# Fitting a minibinder to a GreA/GreB C-terminal domain

A surface that mixes acidic side chains with exposed leucines and methionines poses a chemical problem: a binder must cover the greasy patches without stranding the neighbouring charges away from water. The site here was such a surface, built largely from strands and loops of the transcription elongation factor GreA/GreB C-terminal domain-containing protein from Verrucomicrobiota.

Target sequence: MHGKFDESGERRLSIPVVTKAEVISILQKQLADQVGVMKSALAVSNEGSSGDEAKSEGKYDTRAIEAAYLAEAQAEQLAQAEAALGVFQRFEAPDYSISDSVGPGALVEAEVDGDLSFFFLAPTGGGLTTEFLGCELTVITPESRLYQSLADKKMGDSLDSPPLTIMGLE

The starting design was a 65-residue minibinder that laid two helices across the site.

Starting sequence: RRRERERFFPDFSRDREKLFEFFDRMLKLLPRQFDRLVKNGADPDEIAEIFYRMFYNLYQLFRQL

Co-folded model of the target and the binder:
């Protein structure tokens, strides 16, 4: 991006807005926070379904069986979330210029239904949202239809479904 | 000196049409976004950044003609 000057015209004041790298860090923290919540929930579930006590009651008590299923499901969700976080953390998003085609790690500025929205093309973390420049930013991943529709598009290109025009790329 | 792209790019009329469509869409989008962001109490620097980015993007598209 081109720099801005203060009244003296000699140097740019500090950038007052969130950058692409900073918004990626915010998204990473959101994923890490979700993992933390899942760890806490699993710890509570495991304490509530202690094996010996639950099995003794659970021979005639479906609550122990249901608690064990919940804990197992939560452990699986946690493992998947930890894997997704790891992939997101290791991913190095390249910088895109306005002349490039949309690809992995692109931050796409788009007009959708007359409003400005941002999309970050990430390997994991699909559906995460945050605010960027006062607008909604959404993480999309390769399994989503929108990601696949945006891939290889260029600035100024439009989609029909959903109706979307690419207004910027970084 | 005028843009040399006209002599080296056989799809010039299509490129010019895409630039006009982008500009037209930008002109419809920016006032709406300005109004929305002001009403939502957005930081003036964020609003300015959106305008700067949009005109910078237009400029870059113009240079590719």
């Amino acid at each position: 991006m081109h720099g801005k000057f203060d009244e003296s015209g000699e140097r740019r004041l500090s950038i007052p807005v969130v950058t692409k790298a900073e918004v990626i860090s915010i998204l990473q923290k959101q994923l890490a926070d979700q993992v933390g919540v899942m760890k806490s929930a699993l710890a509570v579930s495991n304490e509530g379904s202690s094996g010996d006590e639950a099995k003794s009651e659970g021979k005639y008590d479906t609550r122990a069986i249901e608690a064990a299923y919940l804990a197992e499901a939560q452990a699986e969700q946690l493992a998947q979330a930890e894997a997704a976080l790891g992939v997101f953390q290791r991913f190095e998003a390249p910088d895109y210029s306005i002349s490039d085609s949309v690809g992995p790690g692109a931050l796409v500025e788009a007009e959708v239904d007359g409003d400005l929205s941002f999309f970050f093309l990430a390997p994991t973390g699909g559906g995460l949202t945050t605010e960027f420049l006062g607008c909604e930013l959404t993480v999309i991943t390769p399994e989503s239809r929108l990601y696949q529709s945006l891939a290889d598009k260029k600035m100024g290109d439009s989609l029909d479904s959903p109706p979307l025009t690419i207004m910027g790329l970084e | 000196r005028r843009r040399e792209r006209e002599r080296f790019f056989p799809d010039f009329s299509r490129d010019r049409e895409k630039l006009f469509e982008f500009f037209d869409r930008m002109l419809k989008l920016l006032p709406r976004q300005f109004d929305r962001l002001v009403k939502n109490g957005a930081d003036p620097d964020e609003i300015a950044e959106i305008f700067y980015r949009m005109f910078y993007n237009l400029y870059q598209l113009f240079r590719q003609l």

Every structure and binding outcome described here came from computation, and none from experiment. A script chose the swaps, and each variant was built on the best design so far and compared with it.

## The middle of the two helices

Swapping in R53D left the design a far weaker predicted binder. On binder helix 2, Arg53 had formed salt bridges with the target's Glu109 and Glu170 while resting against its Leu133. With aspartate, the binder could not be placed reliably, probably because a negative charge now faced those carboxylates.

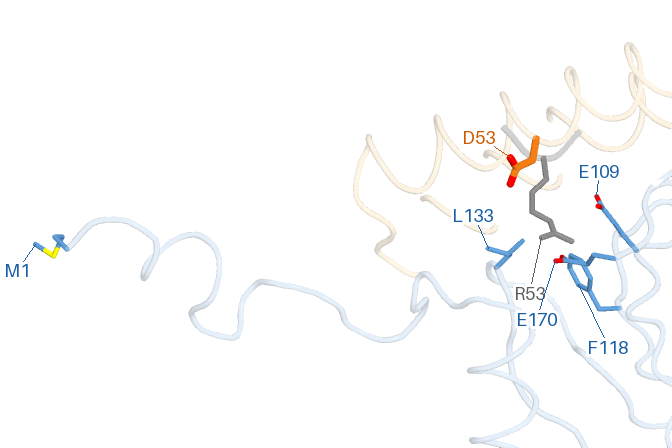
R53D near target Glu109, Leu133 and Glu170, with the old side chain in gray, the new one in orange and target residues in blue. Here and below, any dashes link polar atoms that lie close in one sampled model; the text counts only contacts that most of the models share.

For L29D, predicted binding was far lower. Leu29, on binder helix 1, had nestled against the target's Glu111, Asp115 and Leu116, and the variant had no dependable binding geometry. Aspartate presumably gave up nonpolar packing while bringing a like charge between acidic neighbours.

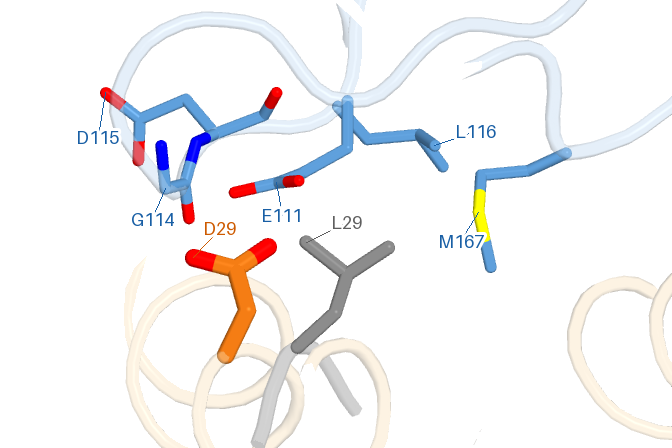
L29D laid onto the earlier design's pose, beside target Glu111, Asp115 and Leu116.

Against the target, the L29F/D45N/N57S variant was predicted to perform far worse than the best design so far. Besides Leu29, it altered binder Asp45, which had touched target Pro16, and binder Asn57, which had met target Ile98 and Met155 and hydrogen-bonded to the backbone of Met167. No trustworthy complex emerged, so the loss could not be traced to one swap.

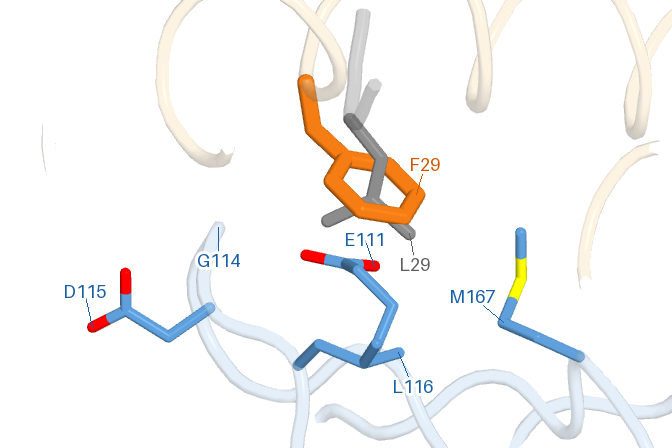
The L29F swap of this variant, with target Glu111, Asp115, Leu116 and Met167.

Had the binder taken on E46S/N57L, the computed result would have been a large loss of binding. On helix 2, Ser46 still touched target Leu133, as glutamate had. Binder Leu57 stayed against target Ile98 and Met155, but its side chain could not hydrogen-bond to the Met167 backbone. The binder's Arg25 and Met54 also lost contact with that methionine. This loosening may have contributed, although neither swap was tested alone.

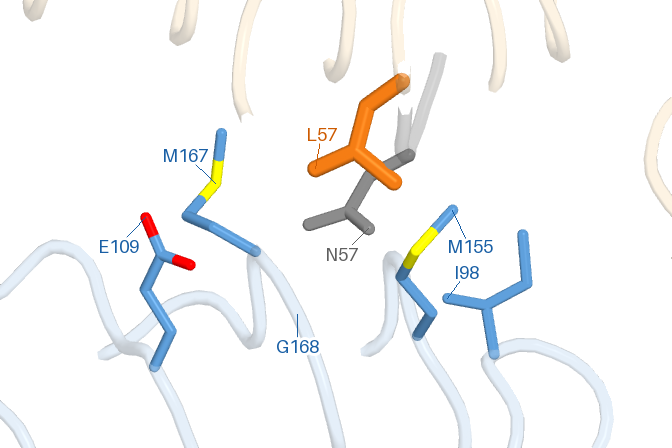
N57L among target Ile98, Met155 and Met167.

R25Q in the binder was expected to lower affinity. Arg25 on helix 1 had formed a salt bridge with target Glu111, hydrogen-bonded to target Thr165, and lain against that threonine and Met167. Glutamine kept the methionine contact, but lost Thr165 and offered Glu111 only a hydrogen bond. Nearby, binder Gln33 moved its hydrogen bond from target Asp115 to the Leu116 backbone. Arginine's charge and reach both seemed useful, and the starting design remained the best so far.

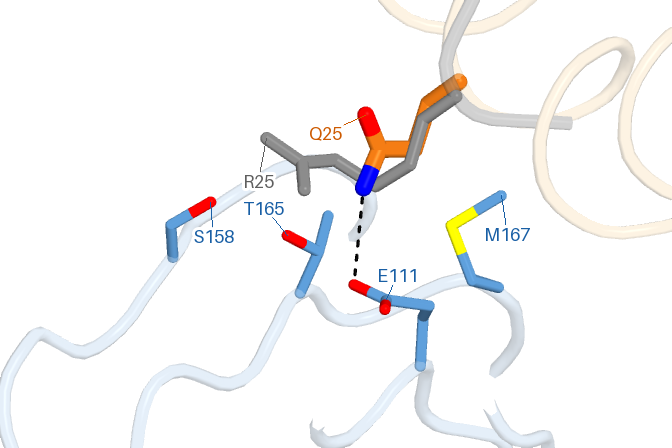
R25Q beside target Glu111, Thr165 and Met167.

## The start of helix 2 and the facing helix

Swapping in D45E/Y56R left the design about as good a predicted binder, and the swaps were not kept. The longer Glu45 touched target Ile15 in place of Pro16, while binder position 56 made no lasting contact as either tyrosine or arginine. Binder Gln33 made the same hydrogen-bond switch as in the previous variant, and binder Glu46 came near the like charge of target Glu131. Contacts could evidently rearrange with little net effect.

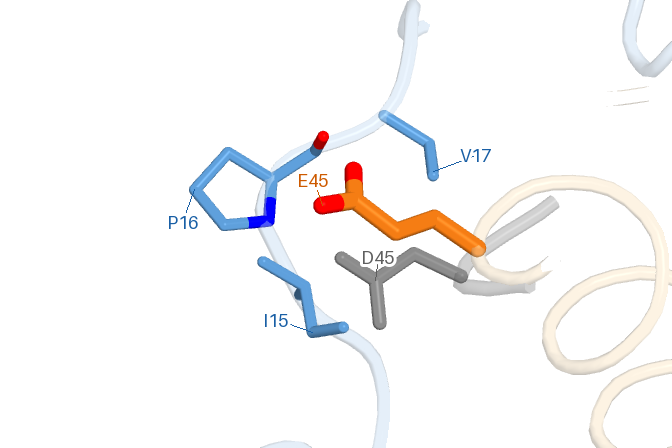
D45E next to target Ile15, Pro16 and Val17.

For L29F/N57R, modelled binding was far lower. Binder Arg57 gained a salt bridge with target Glu109, but gave up asparagine's contact with target Ile98 and its hydrogen bond to the Met167 backbone. Binder Phe29 spread onto target Gly114, and binder Arg32 lost its packing and hydrogen bond there. The ring may have crowded that loop; whatever the cause, a new salt bridge did not guarantee a better interface.

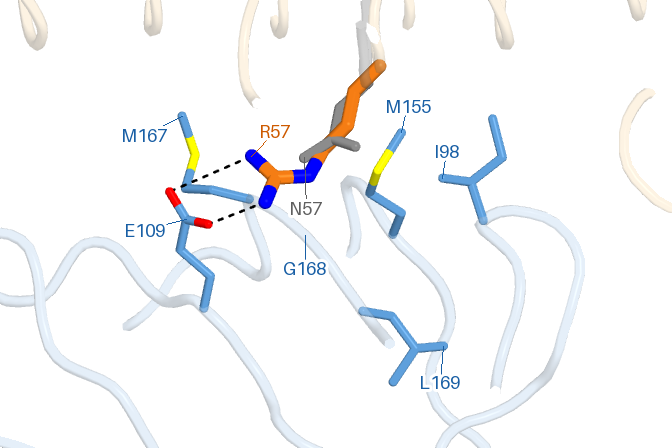
N57R with target Ile98, Glu109, Met155 and Met167.

Against the target, the E46R variant performed far worse in the prediction than the best design so far. Arginine lay against target Leu133 just as glutamate had, and binder Arg36 added packing against target Asp115. These contacts did not explain the drop.

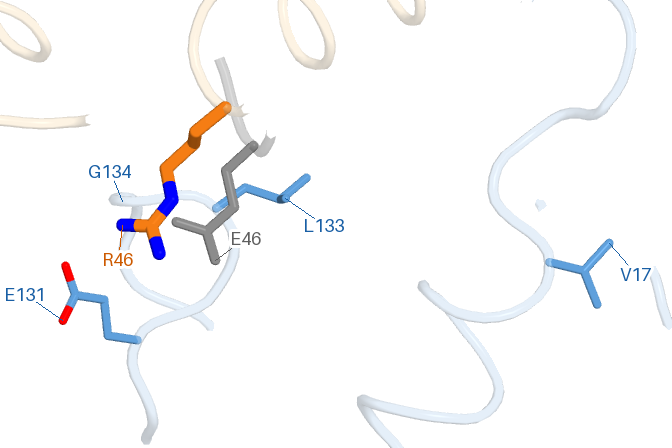
E46R near target Glu131, Leu133 and Gly134.

Had the binder adopted L29E/R36N/E49D, a large loss of binding would have been expected. Arg36 on binder helix 1 had paired with target Asp115, and Glu49 on helix 2 had leaned on target Val17 and Leu133. The variant's placement was too uncertain to read contacts from. Adding an acid at position 29 while removing a nearby positive charge plausibly set helix 1 against the acidic surface, though the swaps could not be judged separately.

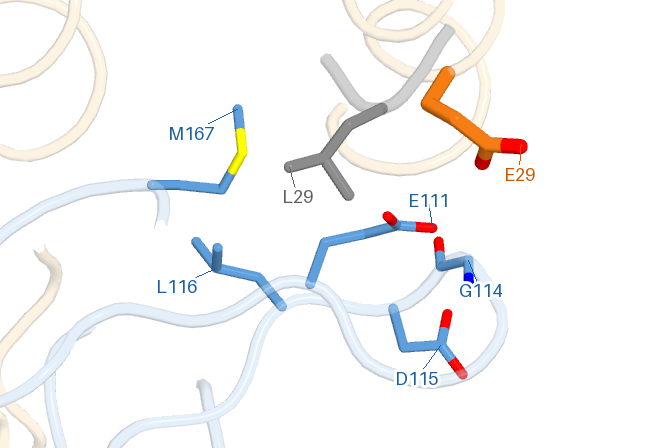
L29E overlaid on the earlier design's pose, near target Glu111, Asp115 and Leu116.

E4Y/R36K in the binder was expected to raise affinity. Lys36 preserved the salt bridge with target Asp115, and binder Gln33 gained a hydrogen bond to the backbone of target Leu116. Position 4, in the binder's N-terminal loop, had no persistent target contact before or after. The added hydrogen bond may have helped, but it had also appeared in variants that did not improve, so the cause remained unclear. Both swaps were carried forward.

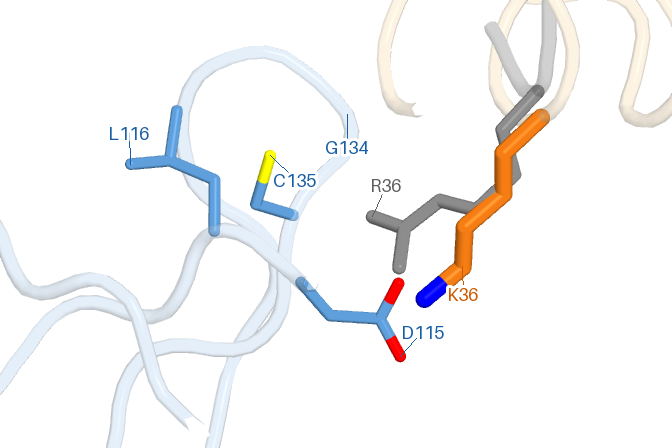
R36K beside target Asp115, Leu116 and Gly134.

Swapping in E46I made that design a stronger predicted binder. Binder Glu46 had rested on target Leu133, close to the negative charge of target Glu131. Isoleucine kept the leucine contact without the repulsion, although binder Arg32 lost its hydrogen bond to target Gly114. Since arginine had fared badly here, as had serine alongside N57L, removing the acid was probably not the whole story: a branched, nonpolar side chain seemed to suit Leu133. E46I joined the best design so far.

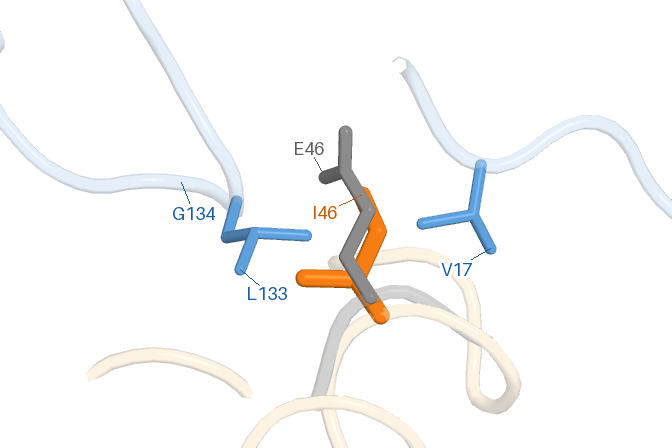
E46I with target Val17, Leu133 and Gly134.

## The central strands and their acidic border

For L29F alone, computed binding was far lower. The ring reached target Gly114 and Met167 but left Asp115, and the binder shifted. Its Phe22 and Met26 gained packing, while its Arg32 and Arg53 lost salt bridges to target Asp115 and Glu109, respectively, and its Leu37 parted from target Gly134. Extra bulk at one position appeared to disturb contacts on both helices.

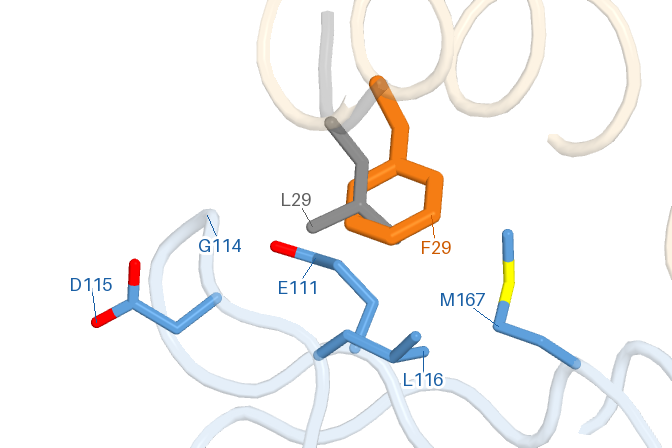
L29F among target Glu111, Gly114, Leu116 and Met167.

Against the target, the E6P/L29F/I50V variant was modelled as far worse than the best design so far. Glu6 in the binder's loop had made no sustained contact, whereas Ile50 on helix 2 had spanned target Leu116 and Leu133. No reliable arrangement was found afterwards. L29F had been damaging by itself, so this result said little about the proline or the smaller valine.

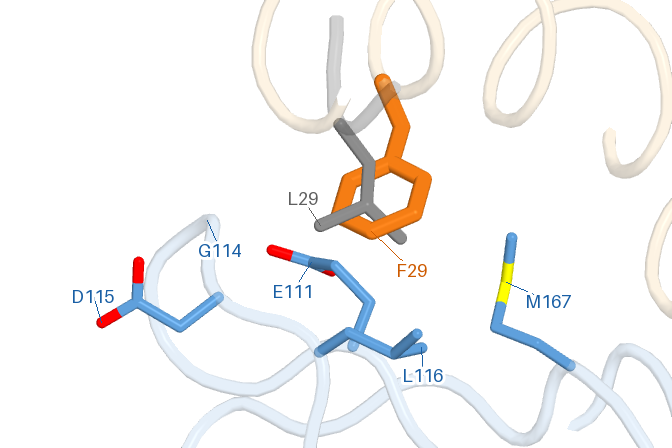
The L29F swap of this variant, near target Glu111, Asp115 and Leu116.

Had the binder taken on R25E/R32L/R53Q, the predicted result would have been a large loss of binding. These arginines had all formed salt bridges: Arg25 with target Glu111, Arg32 with target Asp115, and Arg53 with target Glu109 and Glu170. Without them, the binder found no convincing position, consistent with a need for positive charge opposite the target's acids.

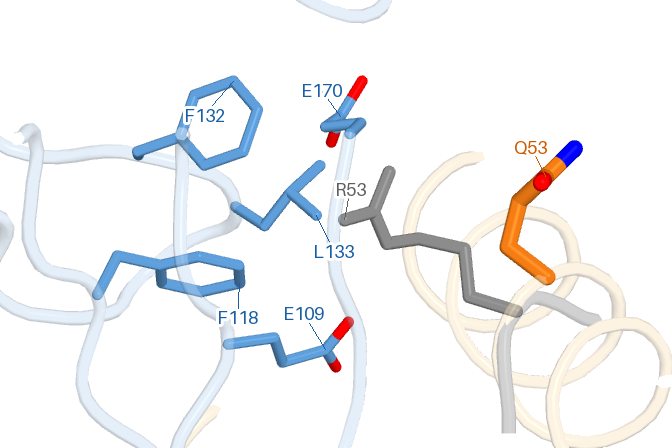
R53Q laid onto the earlier design's pose, with target Glu109, Leu133 and Glu170.

## The outer loops and the centre of helix 1

E6P/F8N/D45M in the binder was expected to raise affinity. The binder shifted, and previously unengaged positions in its N-terminal loop met the target: Pro6 settled on target Ile98, and Asn8 made a backbone hydrogen bond with target Ser99. Binder Arg7 added a backbone hydrogen bond with target Ser97, and binder Phe9 covered target Ile98 and Met155. On helix 2, Met45 lay against target Pro16, where aspartate had most recently touched Ile15.

In exchange, binder Arg53 lost its salt bridge with target Glu109, and binder Met54 and Asn57 lost their hold on target Met167. Proline restricts backbone motion and may have helped organize the loop, but no swap could be credited alone. All three were carried forward.

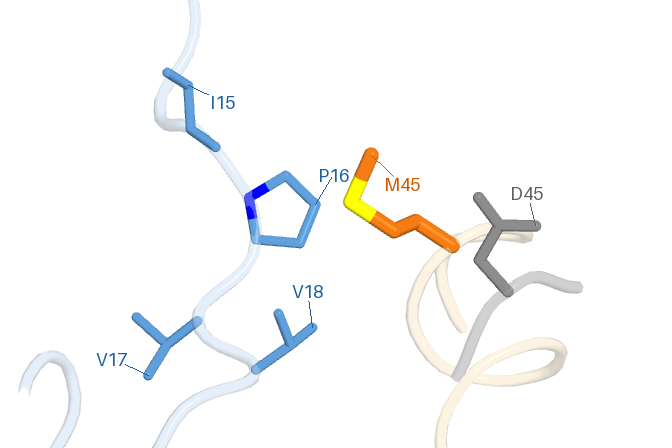
D45M beside target Ile15, Pro16, Val17 and Val18.

Swapping in L29N left this design a far weaker predicted binder. Binder Leu29 had by now been touching target Met167 as well as Glu111, Asp115 and Leu116, and asparagine gave no credible complex. Because asparagine is neutral and close to leucine in size, the result suggested that this position needed nonpolar character, beyond simply avoiding a negative charge.

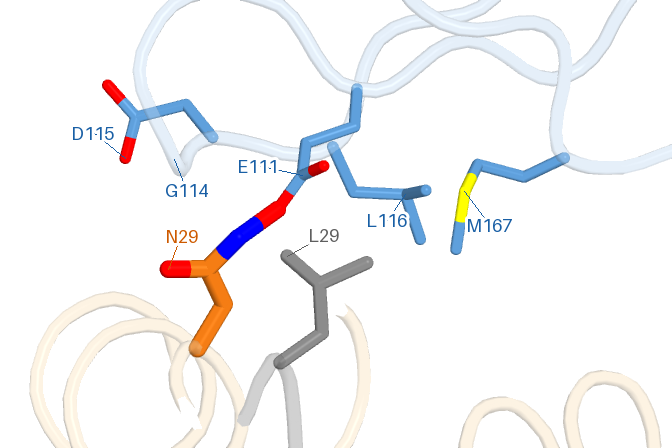
L29N with target Glu111, Asp115, Leu116 and Met167.

For L29F on this newer background, predicted binding was far lower. Phe29 picked up target Gly114 and lost Met167, and the binder moved. Its Lys36 gained a salt bridge with target Asp115 and its Gln60 reached target Ile98, but its Pro6, Arg7 and Asn8 lost their contacts with the target loop from Ser97 to Ser99. The larger ring again seemed to cost contacts far from itself.

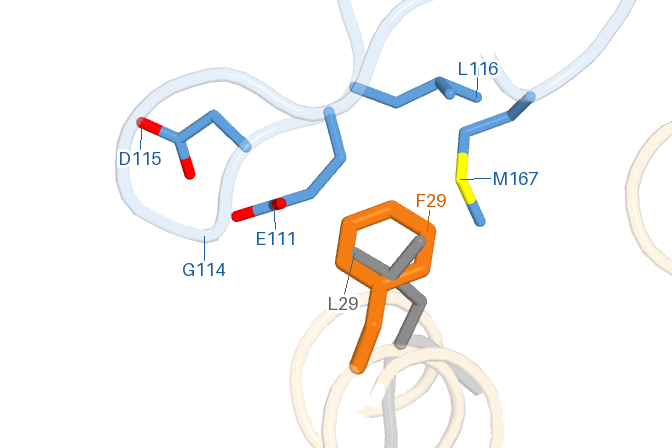
L29F beside target Glu111, Gly114, Asp115 and Leu116.

## The whole interface

The best design overall carried E4Y/E6P/F8N/R36K/D45M/E46I. It was predicted to bind far better than the starting design, and its interface was modelled with confidence.

Final sequence: RRRYRPRNFPDFSRDREKLFEFFDRMLKLLPRQFDKLVKNGADPMIIAEIFYRMFYNLYQLFRQL

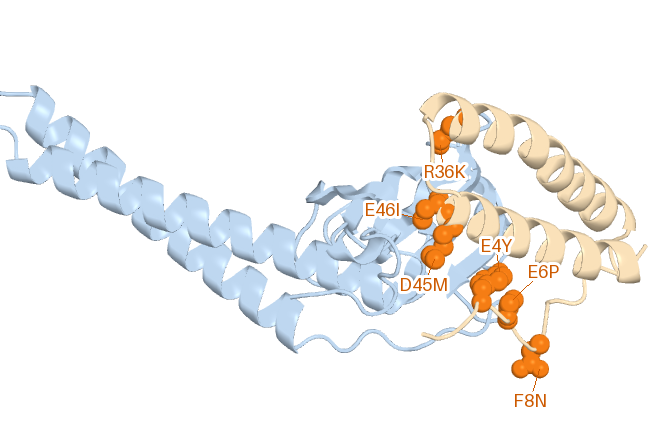
The final complex, with the target in pale blue, the binder in pale orange and side chains that differ from the start as orange spheres.

The predictions favored a closely fitted nonpolar centre. Binder position 29 did best as leucine, against target Leu116 and Met167, and position 46 as isoleucine, against target Leu133. In the final model, binder Phe22, Met26, Ile50 and Met54 extended this packing, though none was tested alone.

Around that centre, they favored long, positive side chains: binder Arg25 facing target Glu111, Arg53 facing target Glu170 and, on less direct evidence, Arg32 facing target Asp115. At the edges, they favored a binder loop with Pro6 and Asn8 lying along target Ser97 to Ser99, together with binder Met45 on target Pro16. Those residues were supported only as a group, as were the binder's Tyr4 and Lys36.

The changes to avoid in the binder were acids, asparagine or phenylalanine at position 29, arginine at 46, and loss of the positive charge at 25 or 53. Replacing Asn57 also went with poorer predicted binding, but always in the company of other swaps.